Minibinder mutations against a fungal BIM1-like protein

A tryptophan on a loop, beside a set of strands rich in aromatic side chains, is the most distinctive residue of this site. The target was a copper acquisition factor BIM1-like domain-containing protein from Plectosphaerellaceae, and the binder was a four-helix minibinder of 75 residues. Every structure and binding effect described here was predicted by computation, not measured.

Target sequence: MVAKSFLTLATAGLAAAHYSVLYPDWRADTLEDTEETGYSQWTWPCGGVEYGSGNRTDWPLANGSIAFQLGHAFNYAFINVGLEDPTTGNITSFNISLTPQLTNTSGHGTLCLDGLTLPTDLNIEDGTNASIQTIMVGPSGQAQYNCADIRLTSQAAGPAEGQCVTEDAEAVVIKGEGSGSSDDHDDHDGGDDDSASETSSAAGAAATTAPPSSAALNSAYMSTVVGLGMAVVFGLTL

Starting binder: QSLREAVRELQRRNLQRGLKAILQYREEVDAETFRQLFNLQGEAAQNPEALEQLYQFIKENFPPEAVREFERAIQ

In silico complex, binder last:
Amino acid sequence: MVAKSFLTLATAGLAAAHYSVLYPDWRADTLEDTEETGYSQWTWPCGGVEYGSGNRTDWPLANGSIAFQLGHAFNYAFINVGLEDPTTGNITSFNISLTPQLTNTSGHGTLCLDGLTLPTDLNIEDGTNASIQTIMVGPSGQAQYNCADIRLTSQAAGPAEGQCVTEDAEAVVIKGEGSGSSDDHDDHDGGDDDSASETSSAAGAAATTAPPSSAALNSAYMSTVVGLGMAVVFGLTL
Amino acid sequence: QSLREAVRELQRRNLQRGLKAILQYREEVDAETFRQLFNLQGEAAQNPEALEQLYQFIKENFPPEAVREFERAIQ
Repeated sequence: MVAKSFLTLATAGLAAAHYSVLYPDWRADTLEDTEETGYSQWTWPCGGVEYGSGNRTDWPLANGSIAFQLGHAFNYAFINVGLEDPTTGNITSFNISLTPQLTNTSGHGTLCLDGLTLPTDLNIEDGTNASIQTIMVGPSGQAQYNCADIRLTSQAAGPAEGQCVTEDAEAVVIKGEGSGSSDDHDDHDGGDDDSASETSSAAGAAATTAPPSSAALNSAYMSTVVGLGMAVVFGLTL
Repeated sequence: QSLREAVRELQRRNLQRGLKAILQYREEVDAETFRQLFNLQGEAAQNPEALEQLYQFIKENFPPEAVREFERAIQ
């Protein structure tokens, strides 16, 4: 009896590599992959949790906060927003970024990110339903996904006292060498250098000059090139 | 059915290996490119028809050496 209980606790410890979204409320608890729910943080785009499954948090258009209980000691972190399509009542993509510069996390503790602001040129109406997607990518390239449903409103109260705090964790904002954000004239050469104590107050200056995607260019193009590299993958689909 | 499951698992492992190779070039592309990558790869891991879009995205947005390493890793 005791040995079974102890083993159960040890198994829960291994699942600690998963992370939690502490605020705003995540759609559901995804810490353990279960066949009963089908939830898994490895499942794109929201850990297998459907939009609308949990609480919806009022969340501001500017200076929003998000809190994590970190799992892996290091992650590349992405925080994205998808707006509800009013014609379908669903989220079709998470195409809005709240992390315009590459952001790393370190440590196993709790992390509060604040100052998260939606682009003002999108003219998002107060009261718009949306969902936050979080992605934590470990050094192995594995990505973990969680989502939190929100209502974007200037009347949001924000997190309760103590609900968004940083302890035994750190976030570092870095810039890629190919970044179009040269207006800031980044004095750091990027990477995971910890010499920057981080002037996170400048995080809003990210460039939006990413080149237009030619990905729509094409299936005809793809059939000649992909055939060389990925034919096995396509040929074995059901 | 177990053959199909084994093939899908091999495809997932190959894709993960390719993405690990791409991470070595994280500082040569901007954060928007990297963000789009991890949504496209998540979709492609679950929907084979999205693999073509992922591959084209990598070819168009990453340096040629990164593309070659990705291609090598997913064989």

In the starting model, binder helix 2 ran from target Gln101 and Leu102, across Phe78 and Tyr145 on the strands, to that tryptophan, Trp44. Helix 1 met target Tyr76, Ser140 and Gln142, while helices 3 and 4 touched a hydrophobic stretch near the target's C-terminus. Each mutant was made from the current lead, initially this starting design, and compared with it.

1. F34D was predicted to bind far more weakly. Phe34, on binder helix 2, had rested against target Phe78, and with aspartate there the binder could not be placed with confidence. The likely cost was twofold: an aromatic contact disappeared, and a charge that prefers water was put against a nonpolar ring.

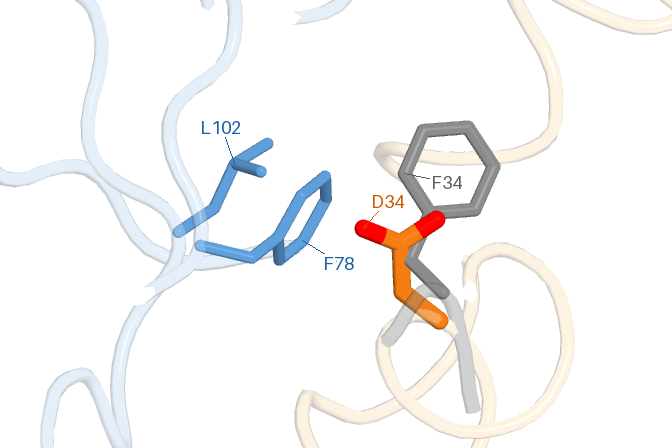
F34D laid onto the earlier pose near target Phe78 and Leu102, with the old side chain gray, the new one orange and target residues blue. Dashes in these pictures mark polar contacts in a single prediction; the discussion ignores those that don't recur across predictions.

2. With G42P, predicted affinity fell steeply. Gly42 of helix 2 had only grazed target Trp44 and Tyr145, yet the mutant had no reliable binding position. Proline adds bulk and lacks the backbone NH that a helix needs, so it probably distorted helix 2 where it passed these rings.

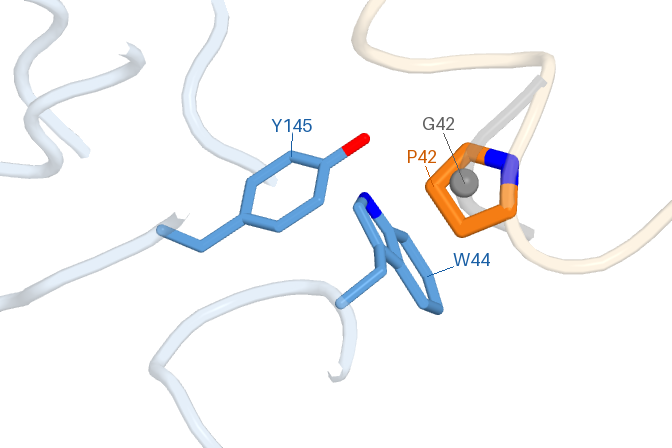
G42P laid onto the earlier pose, beside target Trp44 and Tyr145.

3. D30Y was expected to be a much weaker binder. Asp30, in the loop before helix 2, had brushed target Gly178; the tyrosine brushed Glu177 instead, and the binder shifted. Such faint contacts do not explain the drop, although aspartate often stabilizes the start of a helix and may have done so here.

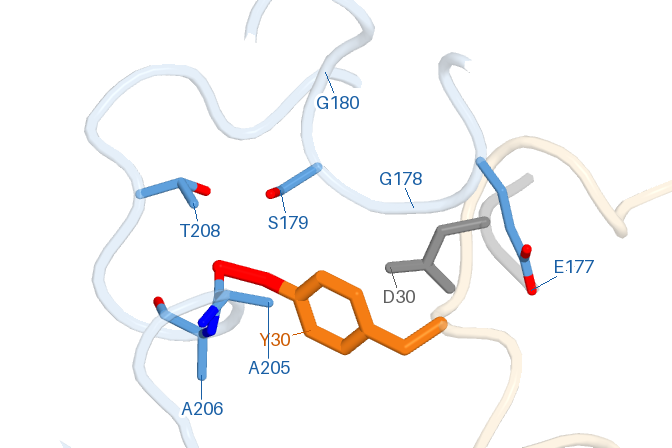
D30Y with target residues including Glu177, Gly178, Ser179 and Gly180.

4. P48N was predicted to be very harmful. Neither residue at this helix 3 position made a steady contact with the target, but the binder moved and its Asn39 lost a hydrogen bond to target Gln133. The rigid proline may have helped to position the neighboring helix 2.

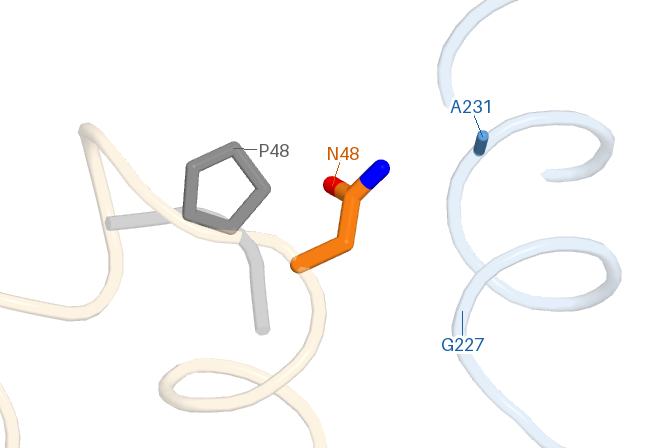
P48N near target Gly227 and Ala231, with the old binder laid onto the new pose.

5. A31P was predicted to bind worse, leaving the starting design as the current lead. Ala31, early in helix 2, had sat against target Gln101 and Leu102. Proline kept those partners and added Pro100, and in the shifted pose binder Arg35 gained a hydrogen bond to the backbone of target Asn95. These gains leave the decline unexplained, and show that added contacts need not improve a design.

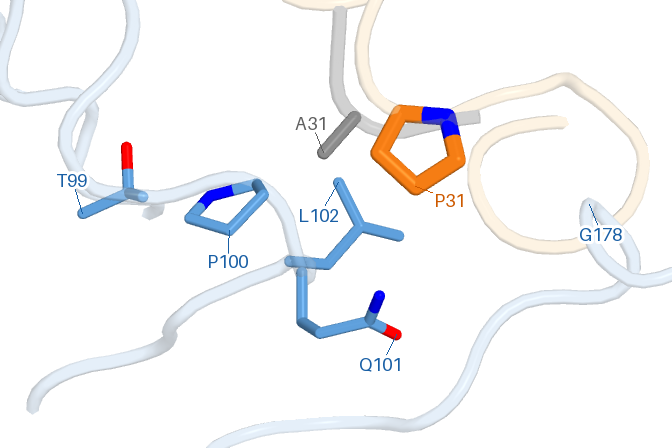
A31P beside target Thr99, Pro100, Gln101, Leu102 and Gly178.

6. N39Q was predicted to bind more tightly and became the current lead. Asn39 on helix 2 had hydrogen-bonded to target Trp44 and Gln133, with its backbone also bonding to Trp44. Glutamine kept the same pattern as the pose shifted. It carries the same amide on a side chain one methylene longer, so it may have reached those partners with better geometry.

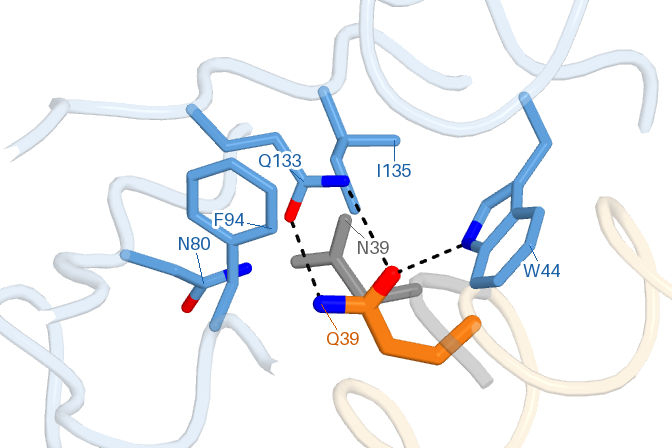
N39Q among target Trp44, Asn80, Phe94, Gln133 and Ile135.

7. Q11A left predicted affinity about the same and was not kept. Gln11 on helix 1 had touched target Val233 in the starting model, but it had no steady partner in the current lead, and neither did alanine. The binder shifted and its Gln16 lost a hydrogen bond to target Ser140, apparently at little cost.

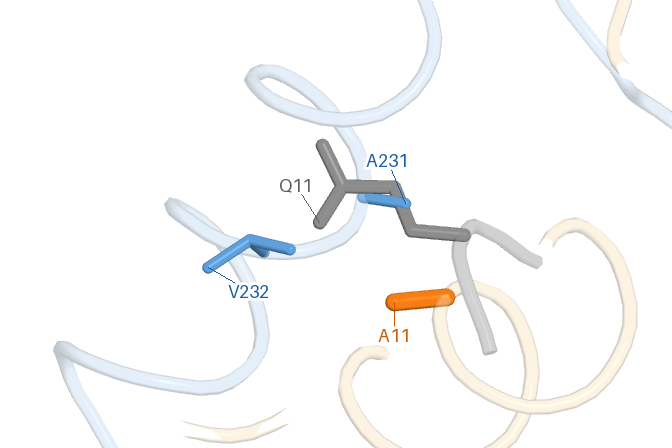
Q11A near target Ala231 and Val232, with the old binder laid onto the new pose.

8. Predicted affinity fell sharply with Q39S. Serine made only glancing contact with target Trp44, the glutamine's hydrogen bonds to Trp44 and Gln133 were gone, and the binder took a different pose. Being polar was evidently not enough: serine was probably too short to reach the partners that both asparagine and glutamine had engaged.

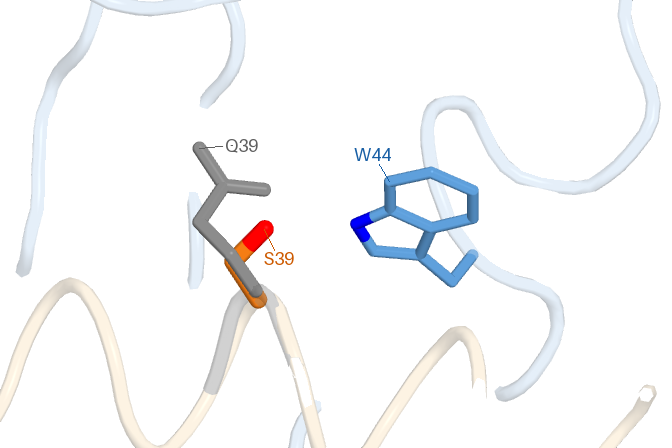
Q39S beside target Trp44, with the old binder laid onto the new pose.

9. Q11R was expected to be a stronger binder, and it joined N39Q in the current lead. Where glutamine had lacked a steady partner, arginine lay against target Leu236. As the pose adjusted, binder Gln16 met target Gly141 and binder Phe38 met target Ala143. Arginine's long hydrocarbon stem can pack against leucine, and a benefit from extra reach would fit the neutral result with alanine.

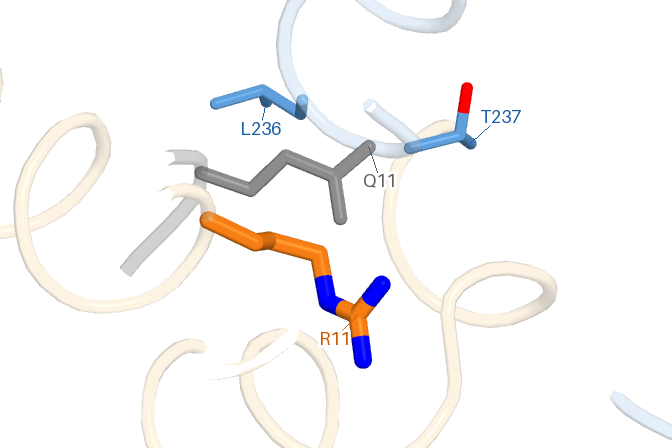
Q11R near target Leu236 and Thr237, with the old binder laid onto the new pose.

10. L51M was predicted to bind about as well as the current lead, which stayed in place. Leu51 on helix 3 had just grazed target Leu236, and methionine found no lasting contact. The pose shifted and binder Gln16 came away from target Gly141. Exchanging similar hydrophobic residues at this margin seemed to matter little.

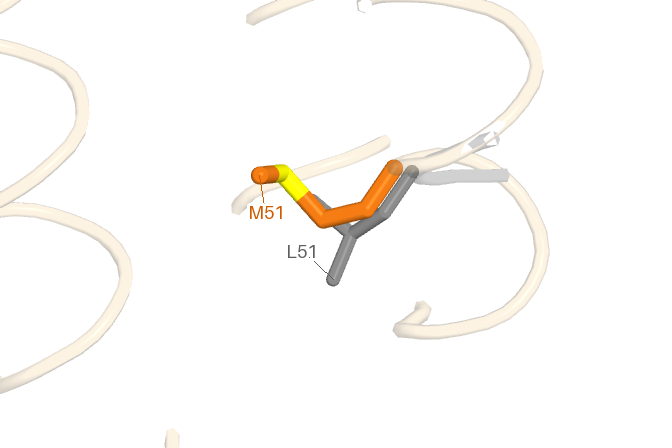
L51M, with the old binder laid onto the new pose and no target residue close enough to draw.

11. Predicted affinity rose with L19I/A50Y, and both mutations were carried forward. Ile19 on helix 1 brushed target Gly141 as leucine had, while position 50 on helix 3 had no steady target contact before or after. The contacts changed elsewhere as the binder shifted: its Phe34 gained target Tyr76 and Leu102, its Phe38 traded target Ala143 for Ile135, and its Gln46 lost a hydrogen bond to the target's Trp44 backbone. Altered packing within the binder may have seated the phenylalanines better, but neither mutation was tested alone.

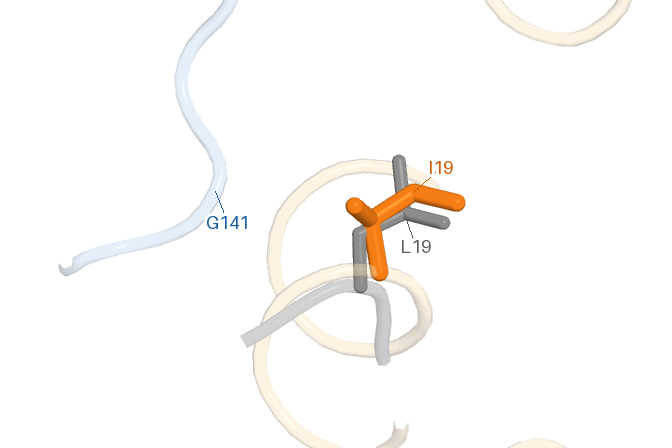
L19I beside target Gly141.

12. Q75R was predicted to be harmless but no help, and was left out. The binder's last residue held no steady target contact as either glutamine or arginine. Although the pose shifted, the added positive charge apparently found nothing to pair with.

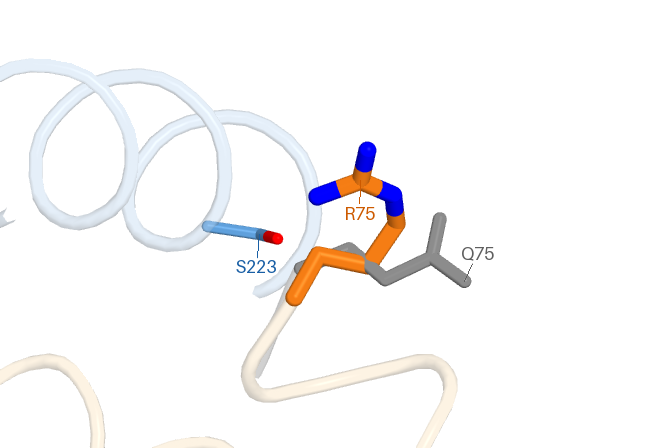
Q75R near target Ser223, with the old binder laid onto the new pose.

13. F70L was predicted to bind more weakly. Phe70 on helix 4 had lightly touched target Met230; leucine lost that touch, while binder Val7 met target Leu238 in the shifted pose. So small a contact hardly accounts for the result, and the larger ring may instead have supported the binder's own helix packing.

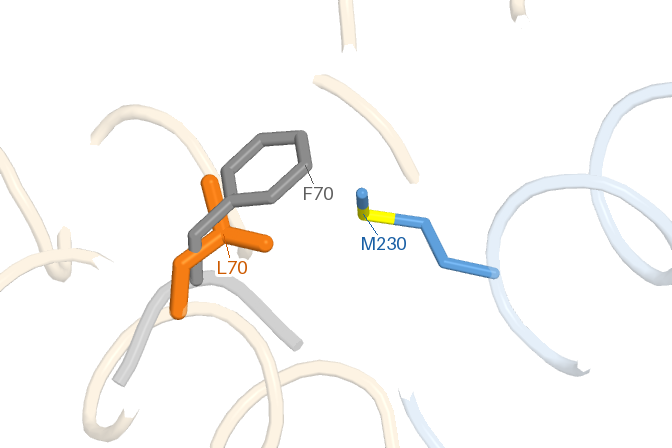
F70L near target Met230, with the old binder laid onto the new pose.

14. Q39W/Q75N was expected to be a far weaker binder. In the current lead, Gln39 hydrogen-bonded to target Trp44, Gln133 and, by this stage, the backbone of Phe94, whereas Gln75 had no steady partner. The mutant gave no trustworthy pose. Tryptophan is the likelier cause, since its bulky ring could hardly reproduce the amide's bonds, but the two mutations were not separated.

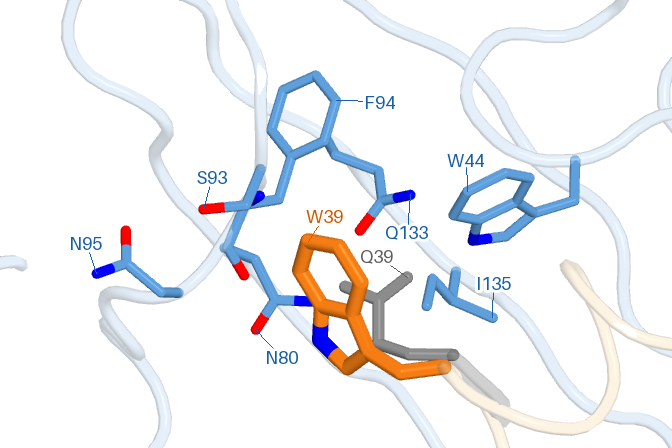
Q39W laid onto the earlier pose, among target residues including Trp44, Asn80, Phe94 and Gln133.

15. E43F was predicted to be harmful. Glu43 on helix 2 had lain against target Trp44. Phenylalanine did so too and also reached target Pro211, but the binder adopted a different pose. A ring beside tryptophan is chemically plausible, yet here it may have favored an arrangement that suited the rest of the interface less well.

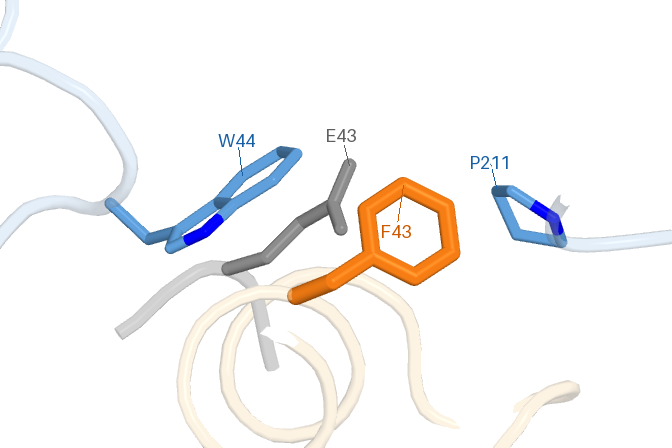
E43F with target Trp44 and Pro211.

16. R12H/Q46E made no clear difference to predicted affinity, and neither mutation was kept. His12 on helix 1 rested on target Trp42 as arginine had, while position 46 on helix 2 moved from target Trp44 to Thr43. With the shift, binder Arg8 hydrogen-bonded to Thr43, and binder Ile19 and Leu23 packed against target Gly141 and Pro139, respectively. The mutations may each have been neutral, or their effects may have cancelled.

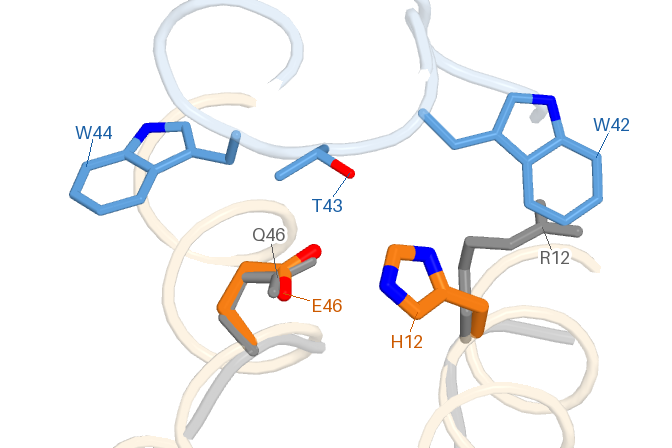
R12H/Q46E near target Trp42, Thr43 and Trp44, with the old binder laid onto the new pose.

17. Y55F was predicted to bind neither better nor worse, so the current lead stood. Tyr55 on helix 3 had only skimmed target Met230, and phenylalanine had no steady contact. Binder Ile19 settled against target Gly141 as the pose moved. The tyrosine hydroxyl therefore seemed dispensable.

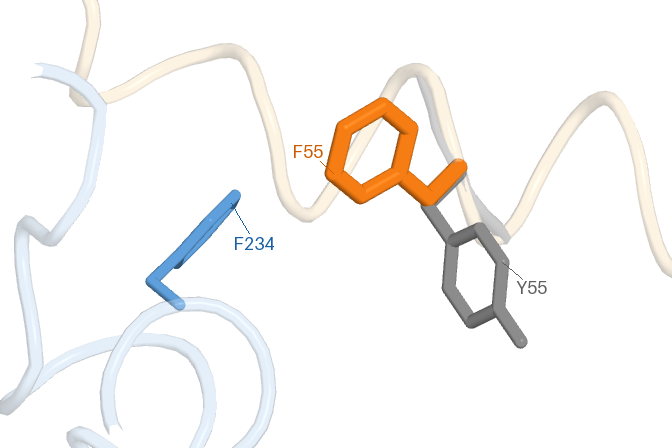
Y55F near target Phe234, with the old binder laid onto the new pose.

18. Predicted affinity stayed about level with L51V, which was not adopted. Leu51 by now had no steady target contact, whereas valine packed against target Met230. In the shifted pose binder Pro48 reached target Phe234, but binder Arg35 lost its contact with target Asn80. As with methionine, this position seemed to tolerate another hydrophobic side chain without gaining from it.

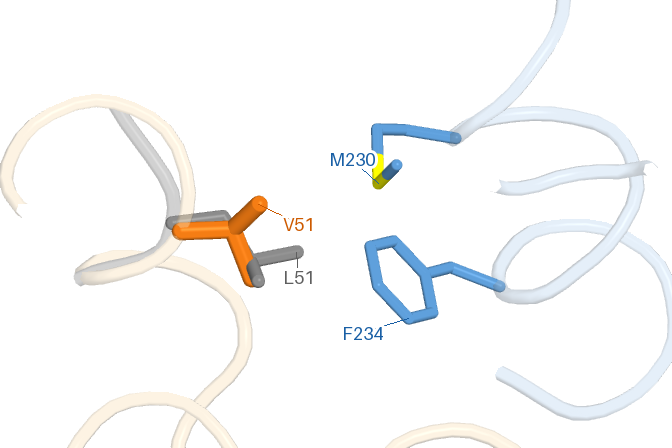
L51V near target Met230 and Phe234, with the old binder laid onto the new pose.

The best design overall was mutant 11, which carried Q11R/L19I/N39Q/A50Y. It was predicted to bind far better than the starting design, and its interface was modelled with confidence.

Final binder: QSLREAVRELRRRNLQRGIKAILQYREEVDAETFRQLFQLQGEAAQNPEYLEQLYQFIKENFPPEAVREFERAIQ

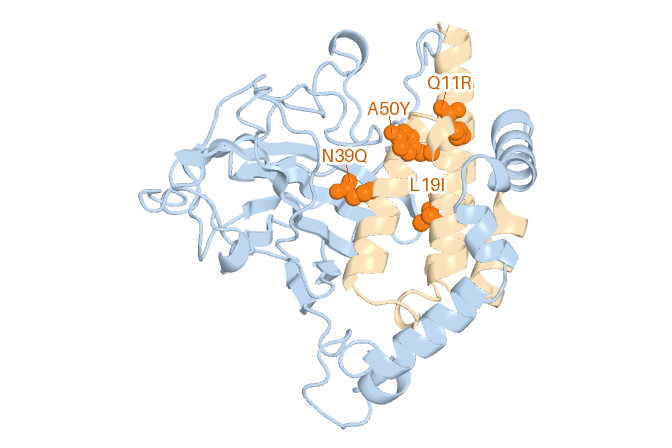
The whole final complex, with the target pale blue, the binder pale orange and the side chains that differ from the start as orange spheres.

The predictions favor a binder whose helix 2 matches both the nonpolar and the polar parts of this site. In the final model, binder Phe34 lay against target Tyr76, Phe78 and Leu102, and binder Phe38 against target Phe78, Ile135 and Val137. Both positions appear to suit large hydrophobic rings, though 38 was never varied. Position 39 favored an amide, glutamine over asparagine, for hydrogen bonds to target Trp44 and Gln133. Binder Arg35 and Gln41, also untested, bonded to the target's Phe94 backbone and Tyr145, respectively.

Around that core, the predictions favor arginine at binder position 11, although its Leu236 contact was not part of the final interface, and Ile19 with Tyr50 as a pair. The conservative swaps at 51 and 55, and arginine at 75, changed little. The predictions argue against aspartate at 34, a short or probably a bulky residue at 39, proline at 31 or 42, and phenylalanine at 43. They also favor keeping Asp30, Pro48 and Phe70, whose tested replacements lowered predicted affinity even though these binder residues had little or no contact with the target.